# A Helical Minibinder on the Strands of FlhE: A Study in Side-Chain Recognition

The target is the flagellar protein FlhE from an unclassified member of the Alcaligenaceae.

Target sequence: MASRQPSLHRTCLALATTMLLAGAGQASAQTGKHAWTFANVSSGLHSVDHAVTVTYQPVKKLPRGALITQVYATRDYTGQADVQTSLCWGGTQHCVDIIGRSISTRAFNGKNAAQPLYLVHRLRARRDSPSPLHVKGNVTVWYATPPQPQDTPQR

Starting binder sequence: DESDEGLTPEQREARRIRREIIRELRRKFKSPEEQESIDAMDQQLRFMGASPAFLQRLLDVVQQEKPSFDQVLDAFFELAREYDAQQ

Modelled complex:
């Protein structure tokens, strides 16, 4: 069909040719140089041990098969409160804690980059903080797309 | 749009190095995908409040003779994780 994909050879519908070899760059060429970012603000944290969950998701459509290669998340709030924040993928069962103001993690690598992430904030100590307390968050998901197949997969 | 008002000398140096990193990256890597990623990296570096020493290590990678964008991203992610672990 089309002679070959720009990066290299086409695949199984070989055709008449040539057993041209496949020298394609392996998936190793997926270095995750794409990213999406989403900013959001929590609903109010009212009391100690009160927790809120905030959703972060891409605003653009990602290609099928896009996989996470790094996640960066920040949290910020006014005052001296002690807030525990967890960063979670795919619900709240796969989480890592954010100890300081931010985290850069590979804990979700290989997961679907189009799925939402969540920040779960739990108030541990109110101290001298606003009531209700709102936590600002920013999540950046770095991802790799699959090697470009020139086949037109059915969807 | 960033001002020096209220910055410590260390913070001013960090901002100077970050700006140099981003300027070099935008000069060396021109594709739209790379430019978008450089924007995300710049934003992340601003949020981190990274020290001049951290930023200098990244700048050293960017200033190699022929760095690939993949090498830059790998260095950036490695350093970012290292920085977060020290908080």
């Amino acid at each position: 069909m089309a002679s070959r994909q720009p990066s290299l050879h086409r695949t199984c519908l070989a055709l008449a040719t040539t057993m041209l070899l496949a020298g394609a760059g392996q998936a190793s060429a997926q270095t995750g140089k794409h990213a999406w970012t989403f900013a959001n603000v929590s609903s109010g944290l009212h009391s100690v041990d009160h927790a809120v969950t905030v959703t972060y998701q891409p605003v653009k459509k990602l290609p099928r098969g896009a996989l996470i290669t790094q996640v960066y998340a920040t949290r910020d709030y006014t005052g001296q409160a002690d807030v525990q924040t967890s960063l979670c993928w795919g619900g709240t069962q796969h989480c890592v804690d954010i100890i300081g103001r931010s985290i850069s993690t590979r804990a979700f690598n290989g997961k679907n980059a189009a799925q939402p992430l969540y920040l779960v904030h739990r108030l541990r100590a109110r101290r001298d903080s606003p009531s209700p307390l709102h936590v600002k968050g920013n999540v950046t998901v770095w991802y790799a797309t699959p090697p470009q197949p020139q086949d037109t997969p059915q969807r | 749009d960033e001002s020096d008002e209220g910055l410590t000398p260390e913070q001013r140096e960090a901002r100077r190095i970050r700006r140099e990193i981003i300027r070099e990256l935008r000069r060396k890597f021109k594709s739209p995908e790379e430019q978008e990623s450089i924007d995300a990296m710049d934003q992340q570096l601003r949020f981190m409040g990274a020290s001049p020493a951290f930023l200098q290590r990244l700048l050293d990678v960017v200033q190699q003779e022929k760095p690939s964008f993949d090498q830059v991203l790998d260095a950036f992610f490695e350093l970012a994780r290292e920085y977060d672990a020290q908080q």

Structures and outcomes alike are computed, not measured: a model's judgement of the predicted interface, rather than a binding assay, settles how each mutant fares.

## The middle of helix 2

The first mutant is compared with the starting design, which serves as the first working design. It carries three substitutions: tryptophan in place of Ala40, histidine in place of Gln43 and asparagine in place of Met48. Ala40, midway along the binder's helix 2, rests against the target's Trp142. Gln43 only grazes the target's Thr37 and Asn138, while Met48, in the loop after the helix, lies on the target's Tyr72. The predicted affinity of this triple mutant for the target decreases sharply, and the working design stays as it is. The model cannot place the mutant reliably, so its new contacts cannot be described. One plausible factor is size, since tryptophan is far bulkier than the alanine it replaces, but the three changes cannot be separated.

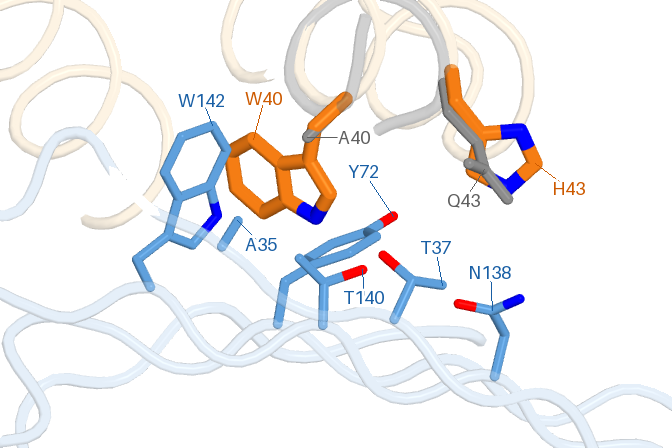
Tryptophan 40 and histidine 43 (orange) laid onto the earlier design's pose over the old side chains (gray), with target residues including Thr37, Tyr72, Asn138 and Trp142 in blue. Only one of the repeated predictions is pictured each time, with dashes for its possible hydrogen bonds; the text follows the consensus of the predictions, so the two can differ.

The next mutant has a single substitution, leucine in place of Ala40, at the same spot against the target's Trp142. Its affinity probably stays level with that of the working design, which is kept. Leu40 still meets Trp142 and now also touches the target's Ala35 and Thr37. The position seems to tolerate a mid-sized nonpolar side chain, although the added contacts bring no predicted gain.

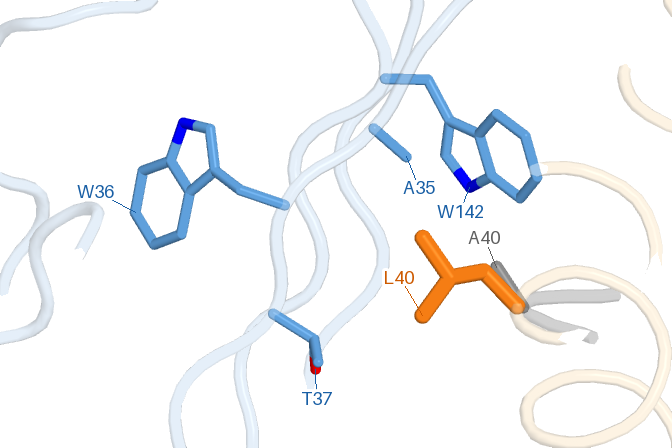
Leucine in place of Ala40, with the target's Ala35, Trp36, Thr37 and Trp142.

## Across helices 2 and 4

Here phenylalanine stands in place of Gln44, methionine in place of Phe77 and glycine in place of Arg81. In the working design, Gln44 on helix 2 lies on the target's Tyr72 and hydrogen-bonds to its Trp142. On helix 4, Phe77 covers the target's Gln70 and Trp142. Arg81 hydrogen-bonds to Gln70 and touches Ser104, but sits near the like-charged Arg106. Following these three substitutions, predicted binding to the target is greatly reduced, and the mutant is set aside. Again the model gives no dependable placement. Glycine has no side chain with which to replace arginine's bond to Gln70, which may contribute to the loss.

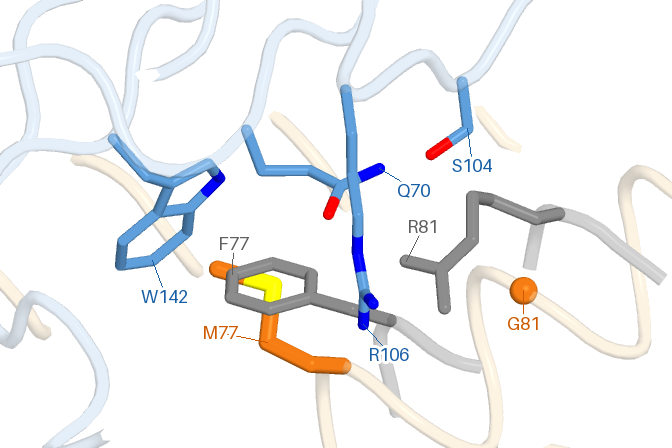
Methionine in place of Phe77 and glycine in place of Arg81, with the target's Gln70, Ser104, Arg106 and Trp142.

Another mutant places tryptophan in place of Gln44, glutamate in place of Phe47 and aspartate in place of Arg81. Gln44 and Arg81 have the roles just described; Phe47, near the end of helix 2, touches the target's Thr74 and Asn138. For this combination, the call is that binding is strongly weakened relative to the working design, which remains in place. Trp44 spreads over the target's Gln70, Tyr72, Ser104 and Trp142, Glu47 touches Tyr72 and Thr74, and Asp81 forms a salt bridge with Arg106. Elsewhere, Met48 loses Tyr72, and Asp84 loses its hydrogen bond to Ser102 and its contact with Ile103. The new salt bridge evidently does not compensate; a charged glutamate may be a poor substitute for the nonpolar, aromatic Phe47.

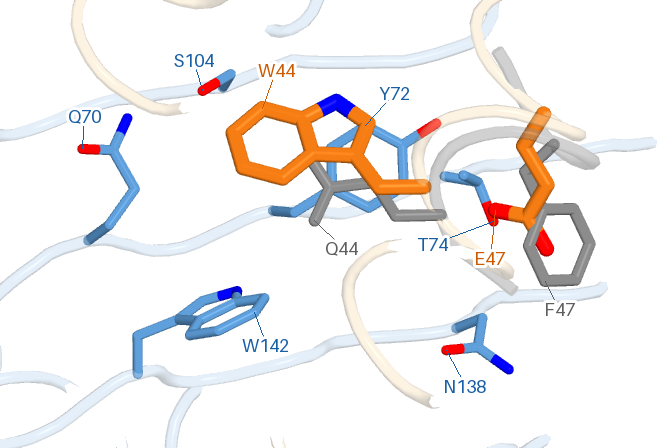
Tryptophan in place of Gln44 and glutamate in place of Phe47, with target residues including Gln70, Tyr72, Thr74 and Trp142.

## The acidic positions of helix 4

Three acidic residues of helix 4 change together: glutamate in place of Asp70, glutamate in place of Asp74 and glutamine in place of Asp84. Asp70 has only slight contact with the target's Thr31, and Asp74 has no lasting contact. Asp84 is busier: its side chain hydrogen-bonds to Ser102 and to the backbone of Ser104, and it touches Ile103 and Ser104. Predicted engagement of the target by this mutant intensifies, and all three substitutions are carried forward. Glu70 now lies near the target's Lys33 as well as Thr31, and Glu74 comes lightly against Thr31. Gln84 keeps Ile103 and the bond to the backbone of Ser104 but gives up Ser102, while the binder's Phe47 gains Arg101. The longer acidic side chain at 70 may benefit from the positive charge of Lys33, though no single change can be credited.

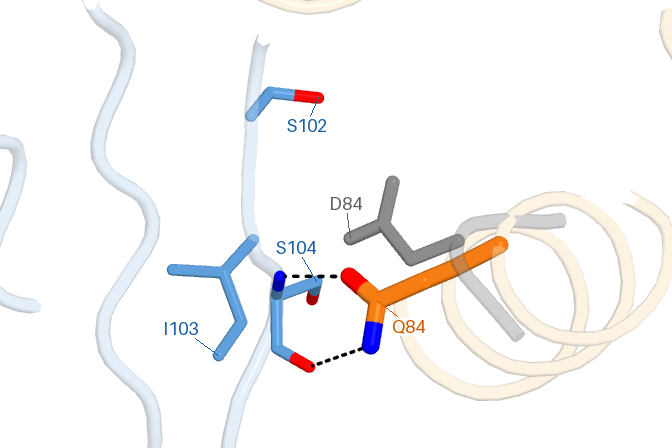
Glutamine in place of Asp84, with the target's Ser102, Ile103 and Ser104.

## Phe47 and its surroundings

The next mutant has tyrosine in place of Phe47, phenylalanine in place of Met48 and methionine in place of Phe77. In the new working design, Phe47 touches the target's Thr74, Arg101 and Ser102, Met48 meets Tyr72 only lightly, and Phe77 still covers Gln70 and Trp142. The mutant's predicted affinity for the target decreases markedly, so none of the changes is kept. Tyr47 touches Thr74 and Asn138, Phe48 lies more fully on Tyr72, and Met77 retains Trp142 but not Gln70. Glu36 newly touches Lys60, Gln44 hydrogen-bonds to Trp142, and Gln84 touches Ser104. These gains do not rescue the mutant; the loss of an aromatic ring beside Trp142 is one possible reason.

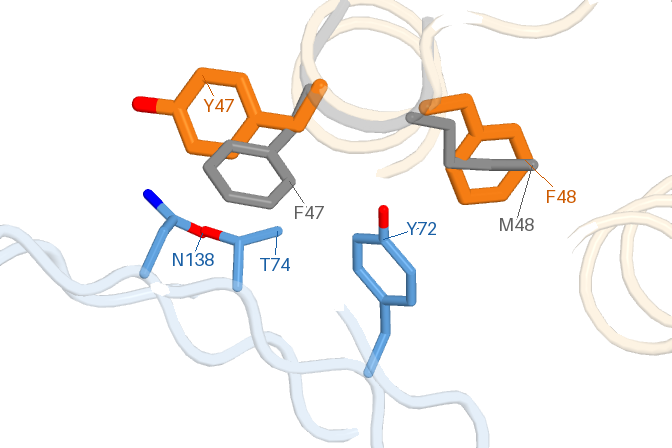
Tyrosine in place of Phe47 and phenylalanine in place of Met48, with the old binder laid onto the new pose and the target's Tyr72, Thr74 and Asn138.

Methionine then takes the place of Phe47, together with aspartate in place of Glu70 and glutamine in place of Leu73. Phe47 and Glu70 have the contacts already given, and Leu73, on helix 4, touches the target's Thr31, Lys33 and Trp142. The affinity of this mutant probably sinks far below that of the working design, which stands. Met47 meets Thr74 and Asn138, Asp70 loses its light contacts, and Gln73 keeps only Lys33. Elsewhere, Ser37 no longer touches Trp142 and Phe69 no longer touches Lys33, although Met41 gains Trp142, Gln44 a hydrogen bond to it, and Gln84 a contact with Ser104. A polar glutamine may suit the space beside Trp142 less well than leucine does.

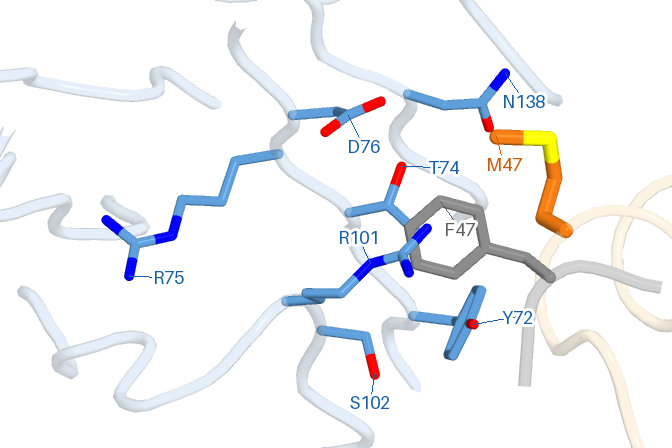
Methionine in place of Phe47, with target residues including Tyr72, Thr74, Arg101, Ser102 and Asn138.

Tyrosine in place of Phe47 appears again, now with asparagine in place of Gln44 and glycine in place of Ala80. Gln44 lies on the target's Tyr72, and Ala80, on helix 4, only skims Ser104. Following these substitutions, predicted binding to the target is plainly reduced, and the working design is retained. Asn44 keeps Tyr72 and gains a hydrogen bond to Thr140, Tyr47 meets Thr74 and Asn138, and Gly80 remains close to Ser104. Ser37 exchanges its contact with Trp142 for a hydrogen bond. These contacts do not clearly explain the decline.

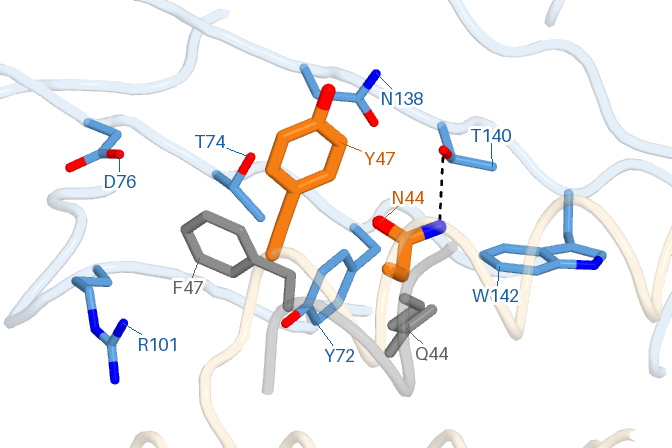
Tyrosine in place of Phe47 and asparagine in place of Gln44, with target residues including Tyr72, Thr74, Asn138 and Thr140.

## Position 44 and the aromatic face of the target

Isoleucine now replaces Gln44, with proline in place of Gly49 and glutamate in place of Ala53. Gln44 rests on the target's Tyr72; Gly49, in the loop, and Ala53, on helix 3, have no lasting contact with the target. For this triple mutant, the call is improved predicted binding relative to the working design, and all three substitutions are adopted. Ile44 touches both Tyr72 and Trp142, while Pro49 and Glu53 remain clear of the target. Glu34 now reaches Lys33, Ala80 touches Tyr72, and Ser37 hydrogen-bonds to Trp142 instead of resting on it. Phe47 loses Thr74 and Arg101. A nonpolar side chain plausibly suits the two aromatic residues, but the other changes may also contribute.

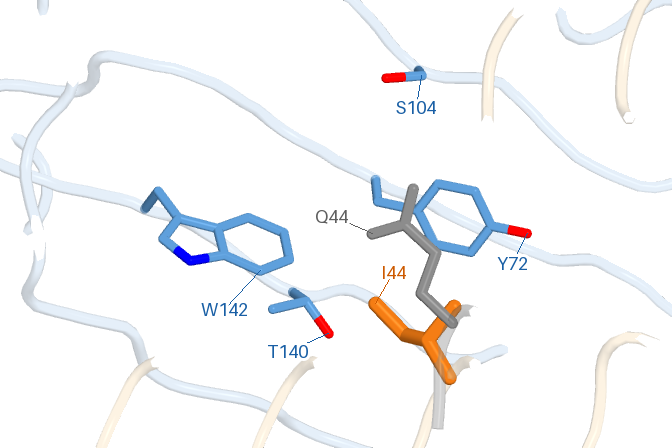
Isoleucine in place of Gln44, with the target's Tyr72, Ser104, Thr140 and Trp142.

## Phe77 and the helix 2 contacts

A single substitution comes next: glutamine in place of Phe77, which covers the target's Gln70 and Trp142. Predicted engagement of the target by this mutant wanes severely, and Phe77 stays. Gln77 keeps Gln70 but loses Trp142. Ala40 also leaves Trp142, Ser37 loses its hydrogen bond there, and Glu34 loses Lys33, even as Phe47 regains Thr74 and Arg81 regains Gln70 and Ser104. Since nothing else is changed, the drop belongs to this substitution; the likely cause is the loss of a nonpolar aromatic side chain against Trp142.

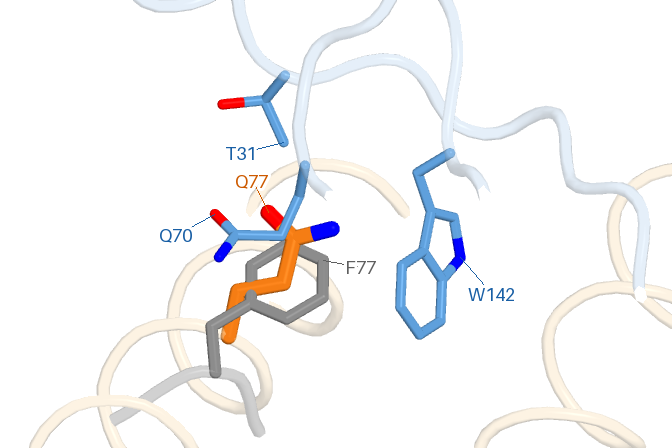
Glutamine in place of Phe77, with the target's Thr31, Gln70 and Trp142.

On helix 2, leucine stands in place of Ser37, tyrosine in place of Ala40 and phenylalanine in place of Ile44. Ser37 hydrogen-bonds to the backbone of the target's Lys33 and to Trp142, Ala40 rests on Trp142, and Ile44 covers Tyr72 and Trp142. The predicted affinity of the mutant for the target decreases steeply, leaving the working design unchanged. No trustworthy placement is available. Leucine's side chain cannot form the hydrogen bonds of serine, which may be part of the cause.

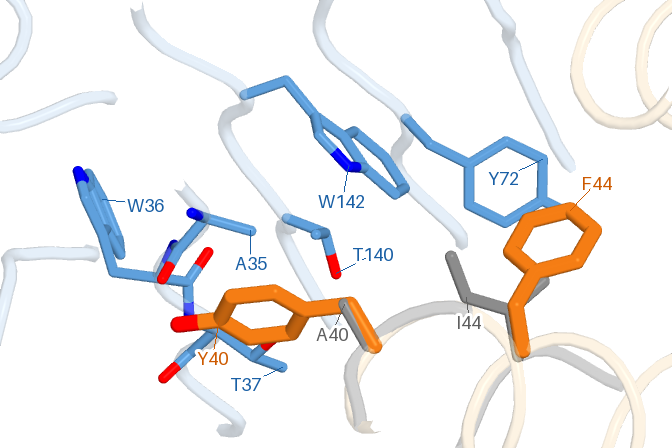
Tyrosine in place of Ala40 and phenylalanine in place of Ile44, laid onto the earlier design's pose, with target residues including Ala35, Thr37, Tyr72 and Trp142.

The next trio is aspartate in place of Glu33, glutamine in place of Glu74 and serine in place of Phe77. The binder's Glu33 touches the target's Lys33 and His34; Glu74 now hydrogen-bonds to Thr31 and forms a salt bridge with Arg106; Phe77 covers Gln70 and Trp142. The mutant's affinity probably sinks far below that of the working design, and it is not kept. Its pose is too uncertain to read. Neutral glutamine cannot maintain the salt bridge to Arg106, one likely cost among three changes.

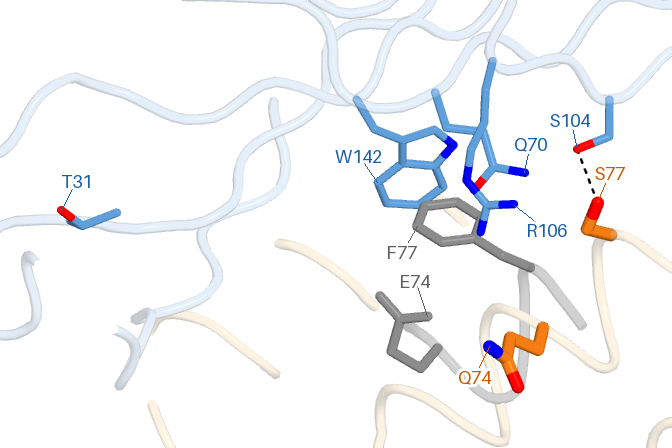
Serine in place of Phe77 and glutamine in place of Glu74, with target residues including Thr31, Gln70, Arg106 and Trp142.

## Packing and polar contacts at the edges

Phenylalanine in place of Ile44 returns, joined by aspartate in place of Glu70 and phenylalanine in place of Ala80. Ile44 touches the target's Tyr72 and Trp142, Glu70 lies lightly against Lys33, and Ala80 rests on Tyr72. Following these substitutions, predicted binding to the target is heavily reduced, and the working design holds. The placement is again unreliable. The extra bulk of phenylalanine over alanine at 80 may be hard to accommodate.

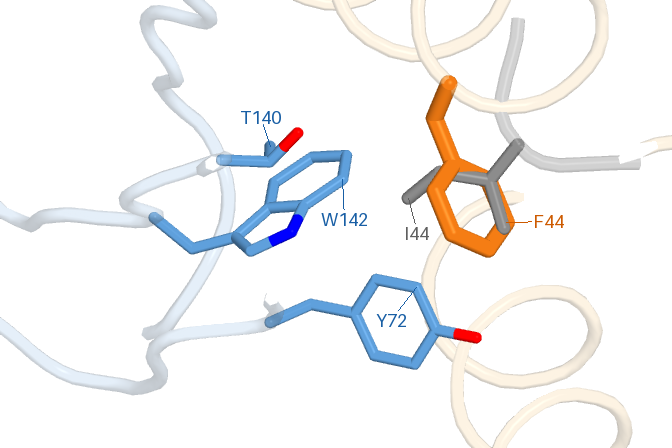
Phenylalanine in place of Ile44, with the target's Tyr72, Thr140 and Trp142.

In the next mutant, methionine replaces Ile44, aspartate replaces Glu70 and asparagine replaces Gln84. The first two positions are as before; Gln84 touches the target's Ile103, and its side chain hydrogen-bonds to the backbone of Ser104. For this combination, the call is much weaker predicted binding than in the working design, which is preserved. Met44 keeps Tyr72 and Trp142 and adds Thr140, and Asp70 still grazes Lys33. Asn84 keeps Ile103 but exchanges the Ser104 bond for one to Ser102. Phe47 regains Thr74, while Glu34 loses Lys33 and Glu74 loses its hydrogen bond to Thr31. So mixed an exchange does not account for so large a fall.

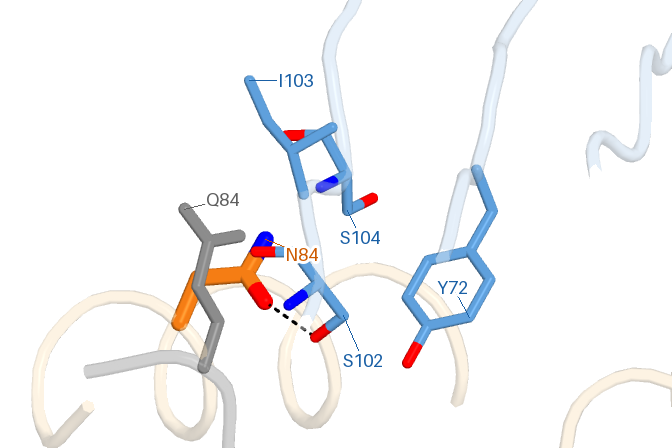
Asparagine in place of Gln84, with the target's Tyr72, Ser102, Ile103 and Ser104.

## Helix 3, away from the target

One substitution is made on helix 3: serine in place of Phe54, a residue without lasting contact with the target. Predicted engagement of the target by this mutant intensifies, and Ser54 is carried forward. The serine does not touch the target either, so direct contacts cannot explain the gain. A polar side chain may simply suit this position better within the binder itself, but that remains a guess.

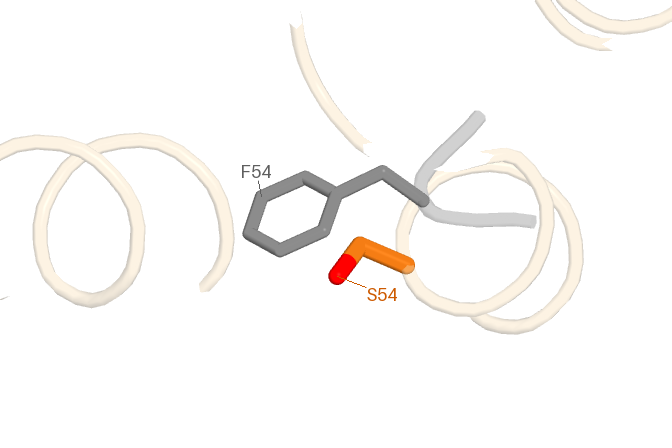
Serine in place of Phe54, a position with no target residue close enough to be drawn.

This mutant is the best design overall, and its predicted binding is far stronger than that of the starting design.

Best binder sequence: DESDEGLTPEQREARRIRREIIRELRRKFKSPEEQESIDAMDQILRFMPASPESLQRLLDVVQQEKPSFEQVLEAFFELAREYQAQQ

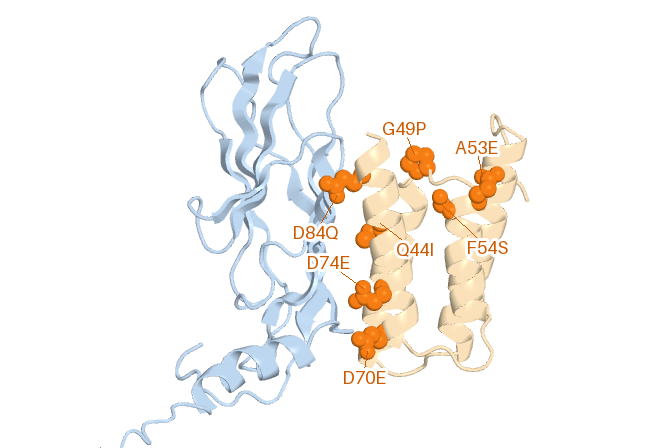
The whole complex, with the target in pale blue, the binder in pale orange, and the side chains that differ from the starting design as orange spheres.

## What this target wants from a binder

The predictions favor a nonpolar center around the target's Trp142 and Tyr72. Phe77 is the clearest requirement: glutamine alone costs a great deal, and methionine and serine occur only in mutants that fare much worse. Phe76, Leu73 and Ile44 complete this center. Isoleucine at 44 arrives in a favorable combination, whereas phenylalanine, tryptophan, methionine and asparagine there all appear in losing ones. Position 40 calls for a modest nonpolar side chain: alanine and leucine are predicted to be equivalent, while tryptophan and tyrosine occur only in mutants that fare much worse. Ala80 is best left small but not removed, with the caution that glycine and phenylalanine were both tried in company.

Around this center, the target's positive charges favor acidic partners: Glu33 and Glu34 by Lys33, Glu36 by Lys60, and Glu74 by Arg106. Ser37 and Gln84 supply polar contacts, the latter beside Ile103 and Ser104. Glutamate at 70 is the safer choice, since each return to aspartate accompanies a large predicted loss, always alongside other changes.

What to avoid, then, is a polar side chain in place of Phe77, large aromatics at position 40, and trading away acidic residues that face lysine or arginine. Phe47 also seems best left alone, though its replacements were never tested singly and its own contacts shift from design to design. Positions away from the target deserve attention too: serine at 54 is predicted to help without touching the target at all.